Fitting a Minibinder to S100 Calcium-Binding Protein P

A phenylalanine sat at the heart of the site, amid leucines and alanines, with charged side chains around the rim. It belonged to our target, S100 calcium-binding protein P from the squirrel family. Nothing here was measured experimentally: the structures and the effects on binding were all computational predictions.

The target sequence was: MTELETAMGLIIDVFARYSGGEGSRQTLTKAELKQLMEKELPGFLQSGRDKDAVGRLLKDLDANGDAEVDFSEFIVFVAALTSACHKYFAQTASK

The 80-residue binder started as: SSSSAKKKMMELILSEYAEILARMLEAKYPGNPEAEEIIRELRKASSKEELRKAIEKGIKKGLLSPKYKLLFVMMQYLAQ

Modelled complex:
Amino acid sequence: MTELETAMGLIIDVFARYSGGEGSRQTLTKAELKQLMEKELPGFLQSGRDKDAVGRLLKDLDANGDAEVDFSEFIVFVAALTSACHKYFAQTASK
Amino acid sequence: SSSSAKKKMMELILSEYAEILARMLEAKYPGNPEAEEIIRELRKASSKEELRKAIEKGIKKGLLSPKYKLLFVMMQYLAQ
Repeated sequence: MTELETAMGLIIDVFARYSGGEGSRQTLTKAELKQLMEKELPGFLQSGRDKDAVGRLLKDLDANGDAEVDFSEFIVFVAALTSACHKYFAQTASK
Repeated sequence: SSSSAKKKMMELILSEYAEILARMLEAKYPGNPEAEEIIRELRKASSKEELRKAIEKGIKKGLLSPKYKLLFVMMQYLAQ
């Protein structure tokens, strides 16, 4: 198994771990997505010690209704983060 | 500074997200004038507010799932 195939499998496994296996289609609830971000992306998160900022974010999530995130939408999230990281490191290295 | 680095990372995350959404709309709605307007707004967005408005407009027109606004909010959580 190549490194890229391994990485793709890890992304799939992480999604499945947090989605709870709801019915025949797995999705992430707001709480599950928050938990995924906190446990799997700690390097991206500043410590969430600012309770006002976290509170505002949770209100925004509630305002978006009962929407859940499927795997295709999760991949959009991963793609945006990965692409941003790639560009950030390229810009930082040029210094 | 770490504050400057966080601001730069957030700008990159949002601009990459905007471009991904634009490409999805191009693929799903080729030649659609309403989609072309949203695509242009996504690519021109230079602030969080401009990007939010473009996403909301796409949702209102039925071109984008409301879940893409949820993801937009979650990306801002990463920069807290």

That phenylalanine was the target's F77. The binder's fourth helix lay against it and against the target's M37, L57 and L61, while its first helix ran along the target's A80, A84 and Y88. A script chose the replacements, and each mutant was compared with the template, meaning the best design so far.

The L12M/E16I mutant was predicted to engage the target less strongly than the template did. Binder L12 had rested against target A84, K87 and Y88, while binder E16 had hydrogen-bonded to target S83 and formed a salt bridge with K87. Isoleucine could make neither bond, a plausible cost, but the mutant could not be placed reliably and neither replacement was isolated.

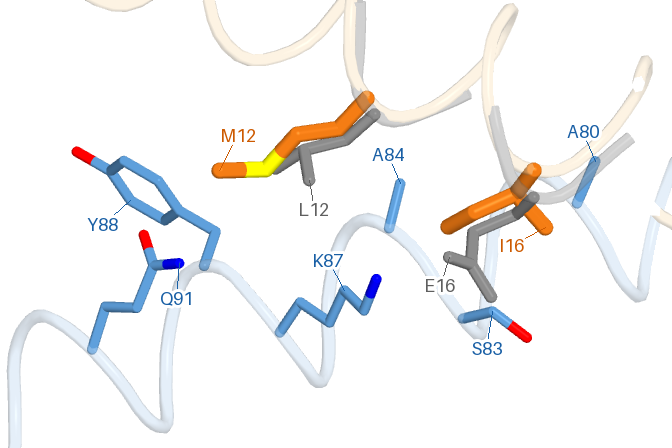
L12M/E16I near target S83, A84, K87 and Y88, with old side chains in gray, new ones in orange and target residues in blue. The close-ups each come from a single predicted structure, whose polar contacts are dashed; the text goes by what most predictions agree on, which may be fewer bonds.

The thing to know about Y68W/L71K was that it weakened the modelled interaction. Binder Y68 had touched target E73 and V76, and binder L71 had covered target V69, E73 and F77. The new arrangement was uncertain; a charge beside the phenylalanine or the bulkier tryptophan could have been responsible.

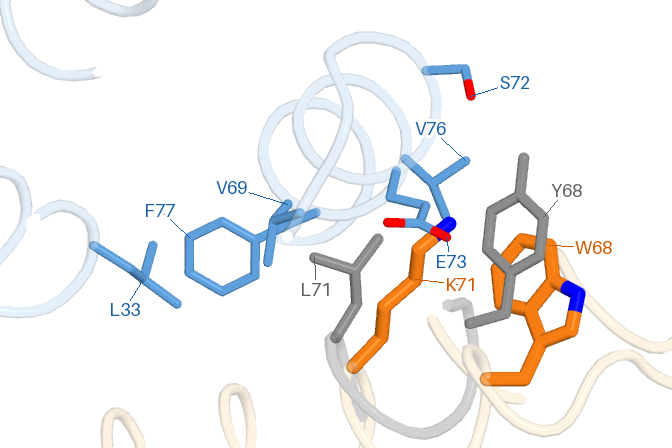
Y68W/L71K near target V69, E73, V76 and F77.

In our computational screen, Y77F/Q80N was predicted to leave binding about unchanged. Without its hydroxyl, the binder's ring still met target M37 and V54, trading L57 for L58, and binder N80 settled against target Q46. The template stayed.

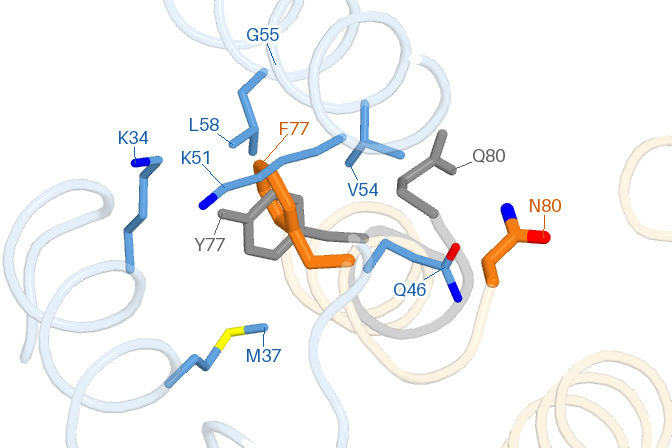
Y77F/Q80N near target M37, Q46, V54 and L58.

When L71H was made alone, predicted binding went down. No dependable arrangement emerged, but a polar ring probably suited target V69 and F77 less well than leucine had, as may also have been true of the earlier lysine.

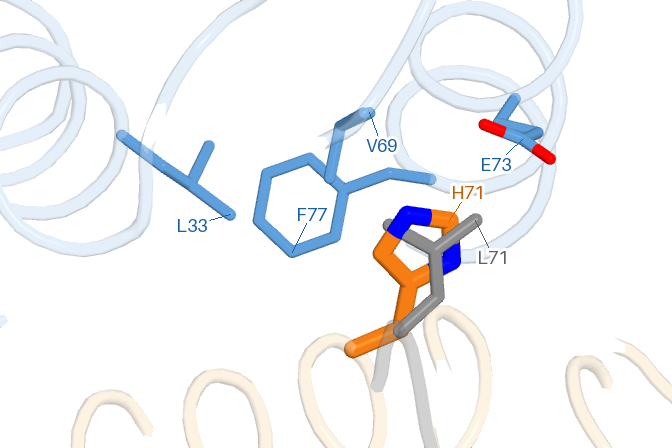
L71H near target V69, E73 and F77.

On the matter of E16T/K69R, computed binding improved. Binder T16 gave up the salt bridge but hydrogen-bonded to target K87 and touched A80, so a small polar side chain seemed adequate there. Binder R69 reached target N64, where the lysine had made no lasting contact. Neither replacement was tested alone, and both entered the template.

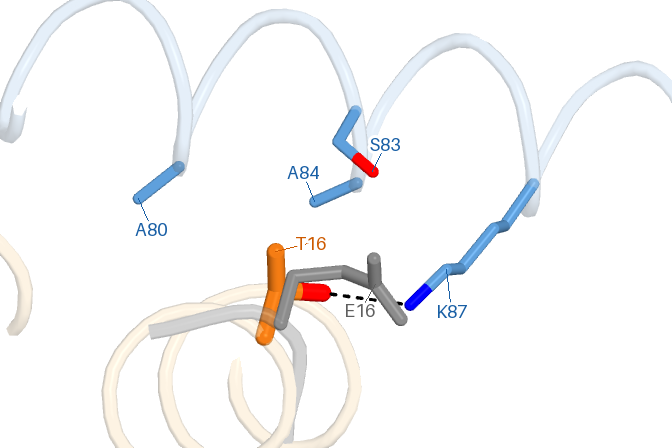
E16T near target A80, S83, A84 and K87.

There was reason to expect that M75L made binding stronger. The binder's methionine had touched target F77 and A80; leucine kept both and added L81. Its branched shape probably fitted this hydrophobic patch more snugly, and it was carried forward.

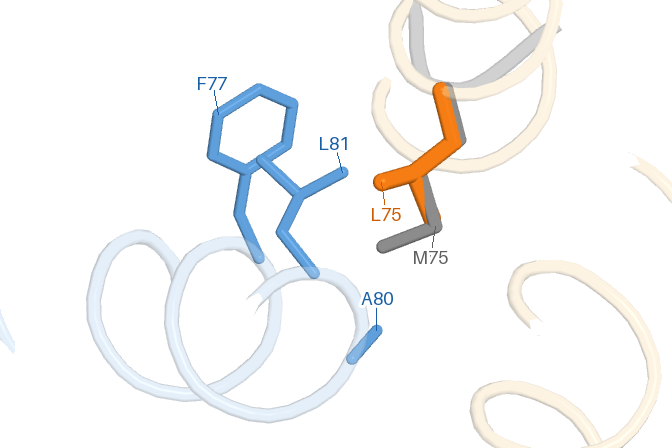
M75L near target F77, A80 and L81.

The I13F/L71I mutant was predicted to engage the target far less strongly than the template did. Binder I13 had nestled against target L81 and A84, and binder L71 against target V69, E73 and F77. A phenyl ring may have crowded the first spot, but with no trustworthy model of the complex, the blame could not be divided.

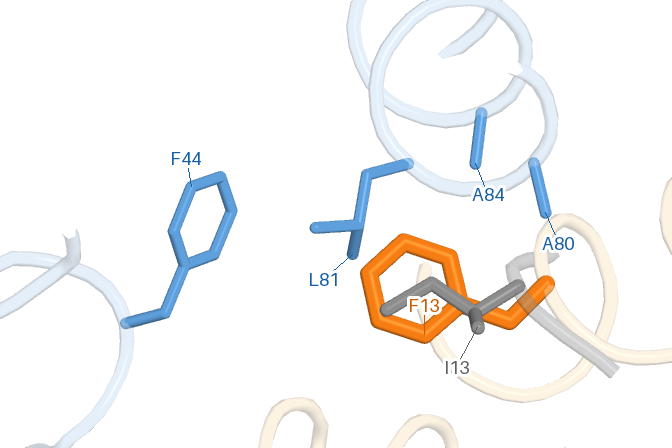
I13F near target F44, L81 and A84.

The thing to know about T16L/L71I was that it greatly weakened the predicted interaction. This mutant also lacked a convincing fit. Leucine could not reproduce binder T16's hydrogen bond to target K87, although the replacement at binder position 71 remained a suspect too.

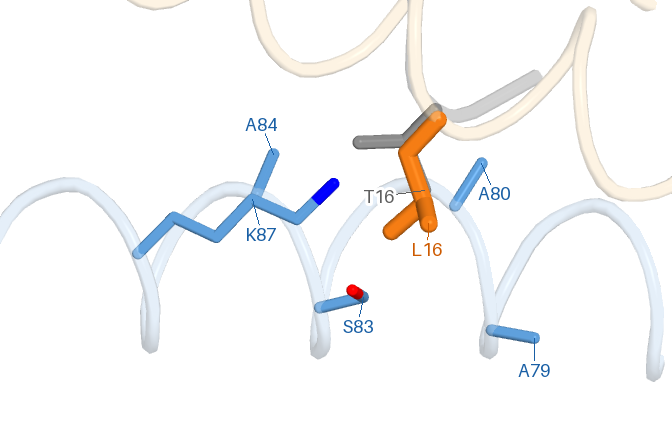
T16L, laid onto the earlier design's pose, near target A80, S83, A84 and K87.

In our screen, L71I/V73I was predicted to strengthen binding. Binder I71 kept target E73 and F77, while the larger binder I73 kept target D60 and L61 and exchanged L57 for N64. Binder R69 also gained a hydrogen bond to target N64. Both replacements joined the template. Since I71 was acceptable in this company, I13F and T16L became the likelier causes of the previous two losses.

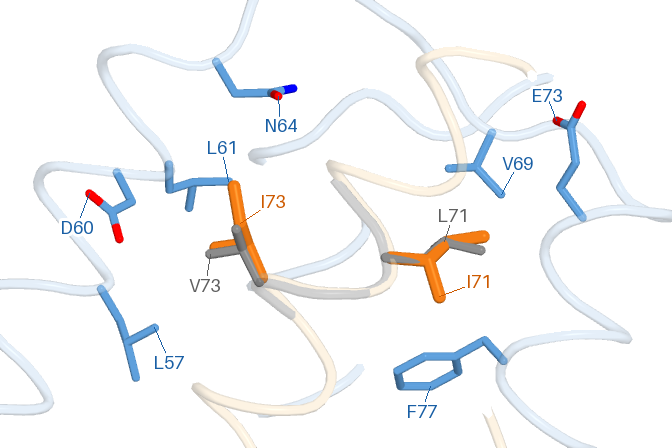
L71I/V73I near target D60, L61, N64, E73 and F77.

With K6R in the binder, modelled binding stayed roughly put. Lysine and arginine alike only grazed the target loop around G48 and R49, which presumably left little to gain. It was not kept.

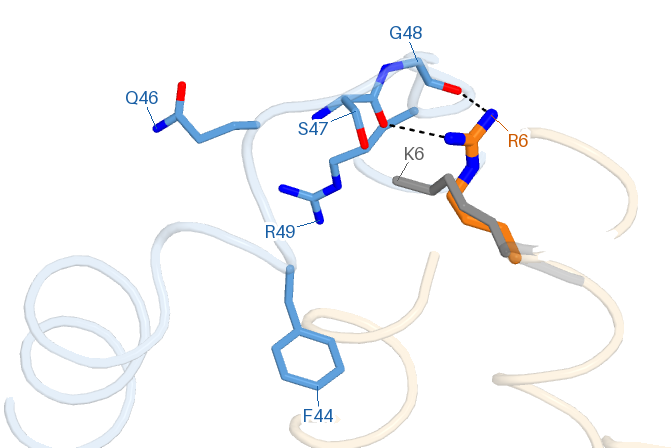
K6R near target S47, G48 and R49.

As for L70F, predicted binding suffered badly. The binder's leucine had leaned on target K30, whereas the ring met L61, A67 and V69. Binder R69 lost its hydrogen bond to target N64, binder I73 lost touch with that same residue, and binder M74 lost target K34, suggesting that the extra bulk had disturbed its neighbors.

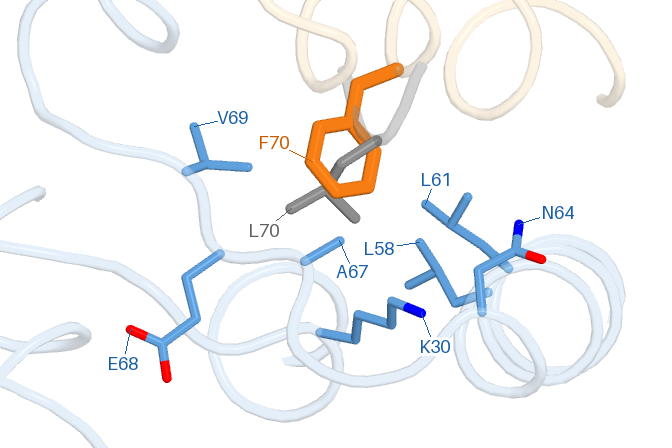
L70F near target K30, L61, A67 and V69.

There was reason to expect that K67D made binding stronger. The binder's lysine had formed a salt bridge with target E73 and a hydrogen bond to the backbone of E68. Aspartate lost both and put a negative charge near that same E73. Binder L70 regained a contact with target A67, but the contacts did not really explain the gain. D67 went into the template.

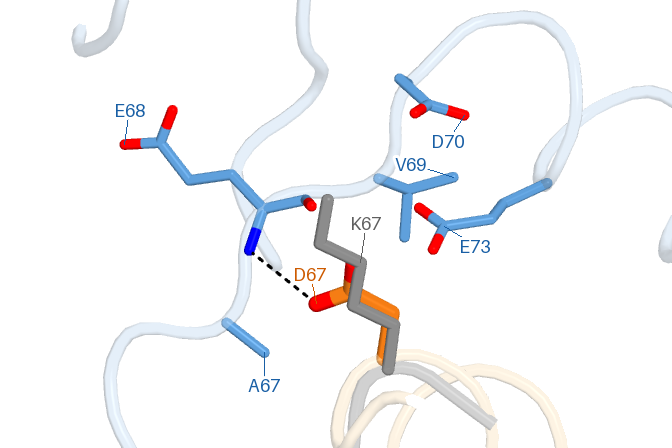
K67D near target E68, D70 and E73.

The K8H mutant was predicted to engage the target about as strongly as the template did. The binder's histidine, like its lysine, lay against target Y88 and hydrogen-bonded to Q91, so either seemed able to do the job. The lysine stayed.

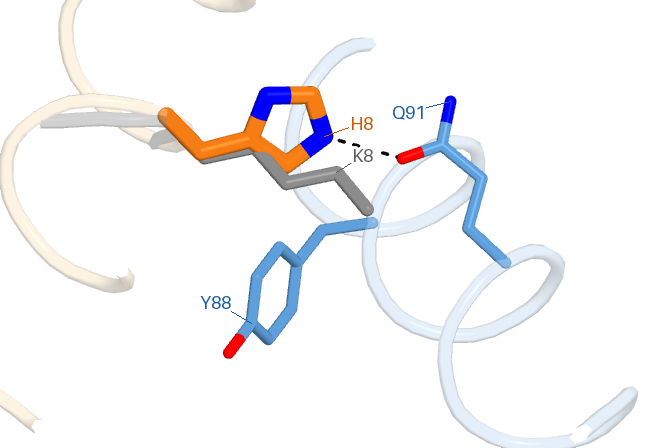
K8H near target Y88 and Q91.

The thing to know about Y68H/Q76Y was that it sharply weakened the computed interaction. Binder Y68 had covered target E73 and V76, and binder Q76 had touched target L57. The smaller histidine may have covered too little, or the new tyrosine may have lacked room; the mutant's placement was too uncertain to tell.

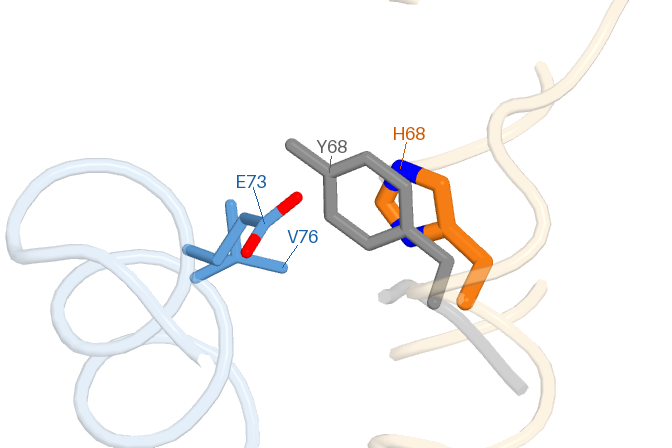
Y68H near target E73 and V76.

In our screen, K6H/L70E was predicted to weaken binding greatly, and no reliable complex was found. Binder K6 had scarcely reached the target, whereas binder L70 had sat among target K30, A67 and V69. The glutamate was therefore the likelier cause, bringing charge to a partly hydrophobic spot despite the lysine nearby.

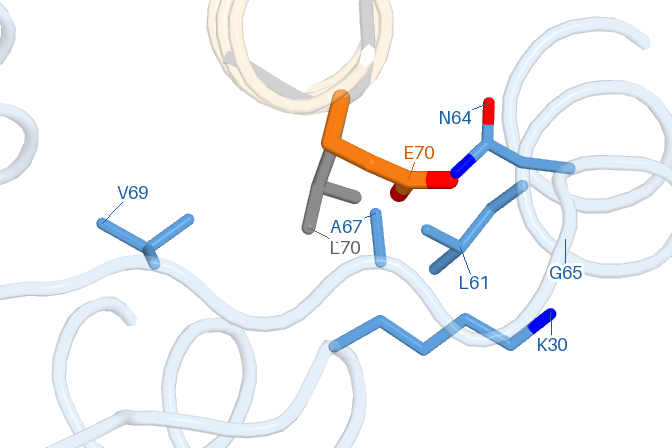
L70E, laid onto the earlier design's pose, near target K30, A67 and V69.

When L75Y was made, predicted binding went down steeply. The binder's tyrosine kept target F77 and L81 and even hydrogen-bonded to the backbone of F77, but it lost A80. Binder K8 lost its bond to target Q91, and binder I73 and M74 lost target N64 and K30, respectively. The ring was probably too large and shifted both helices.

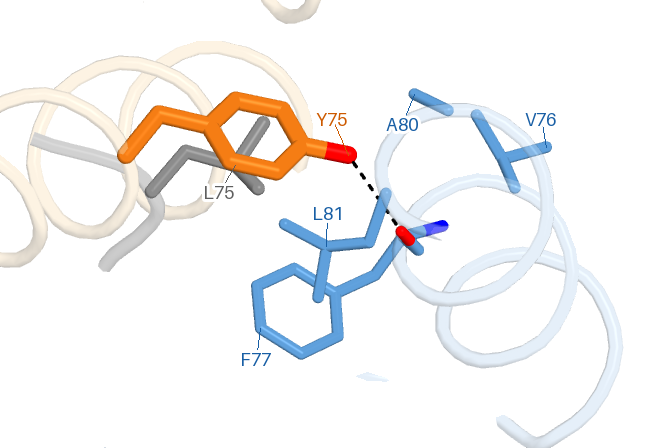
L75Y near target F77, A80 and L81.

The best design thus carried E16T/K67D/K69R/L71I/V73I/M75L. It had a confidently modelled interface and was predicted to bind far better than the starting design.

Its sequence was: SSSSAKKKMMELILSTYAEILARMLEAKYPGNPEAEEIIRELRKASSKEELRKAIEKGIKKGLLSPDYRLIFIMLQYLAQ

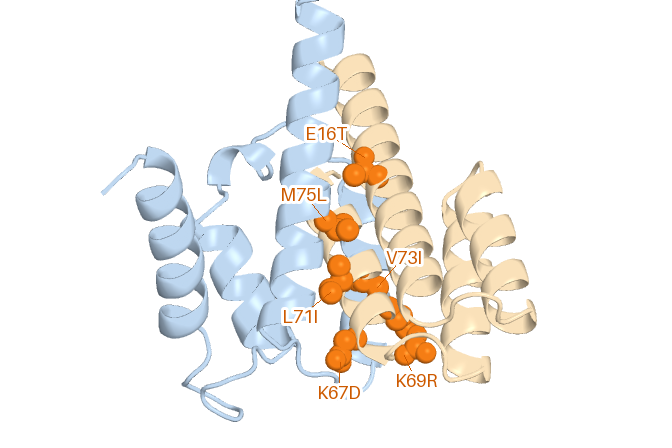
The whole final complex, with the target in pale blue, the binder in pale orange and the side chains that differ from the start as orange spheres.

So what did this target want? The predictions favored a hydrophobic core of moderately sized side chains: on the binder, leucine at 75 against target F77, A80 and L81, isoleucine or leucine at 71 beside target F77, leucine at 70 by target K30, and isoleucine at 73, introduced together with I71, against target L61. Binder M9, L12 and I13 covered the target from L81 to Y88, and binder M74, Y77 and L78 surrounded target M37, though of these only positions 12, 13 and 77 were probed.

Toward the rim, the predictions favored a small polar residue at binder position 16 facing target K87, with R69 as its partner replacement, aspartate at 67, and the original tyrosine at 68. Neither starting salt bridge proved necessary in the models, and binder positions 6 and 8 tolerated the single replacements tried. The clearest things to avoid were aromatic rings at binder positions 70 and 75 and histidine at 71. Less certainly, because they came in pairs, the predictions also disfavored charge at 70 or 71, a ring at 13 and a purely hydrophobic side chain at 16.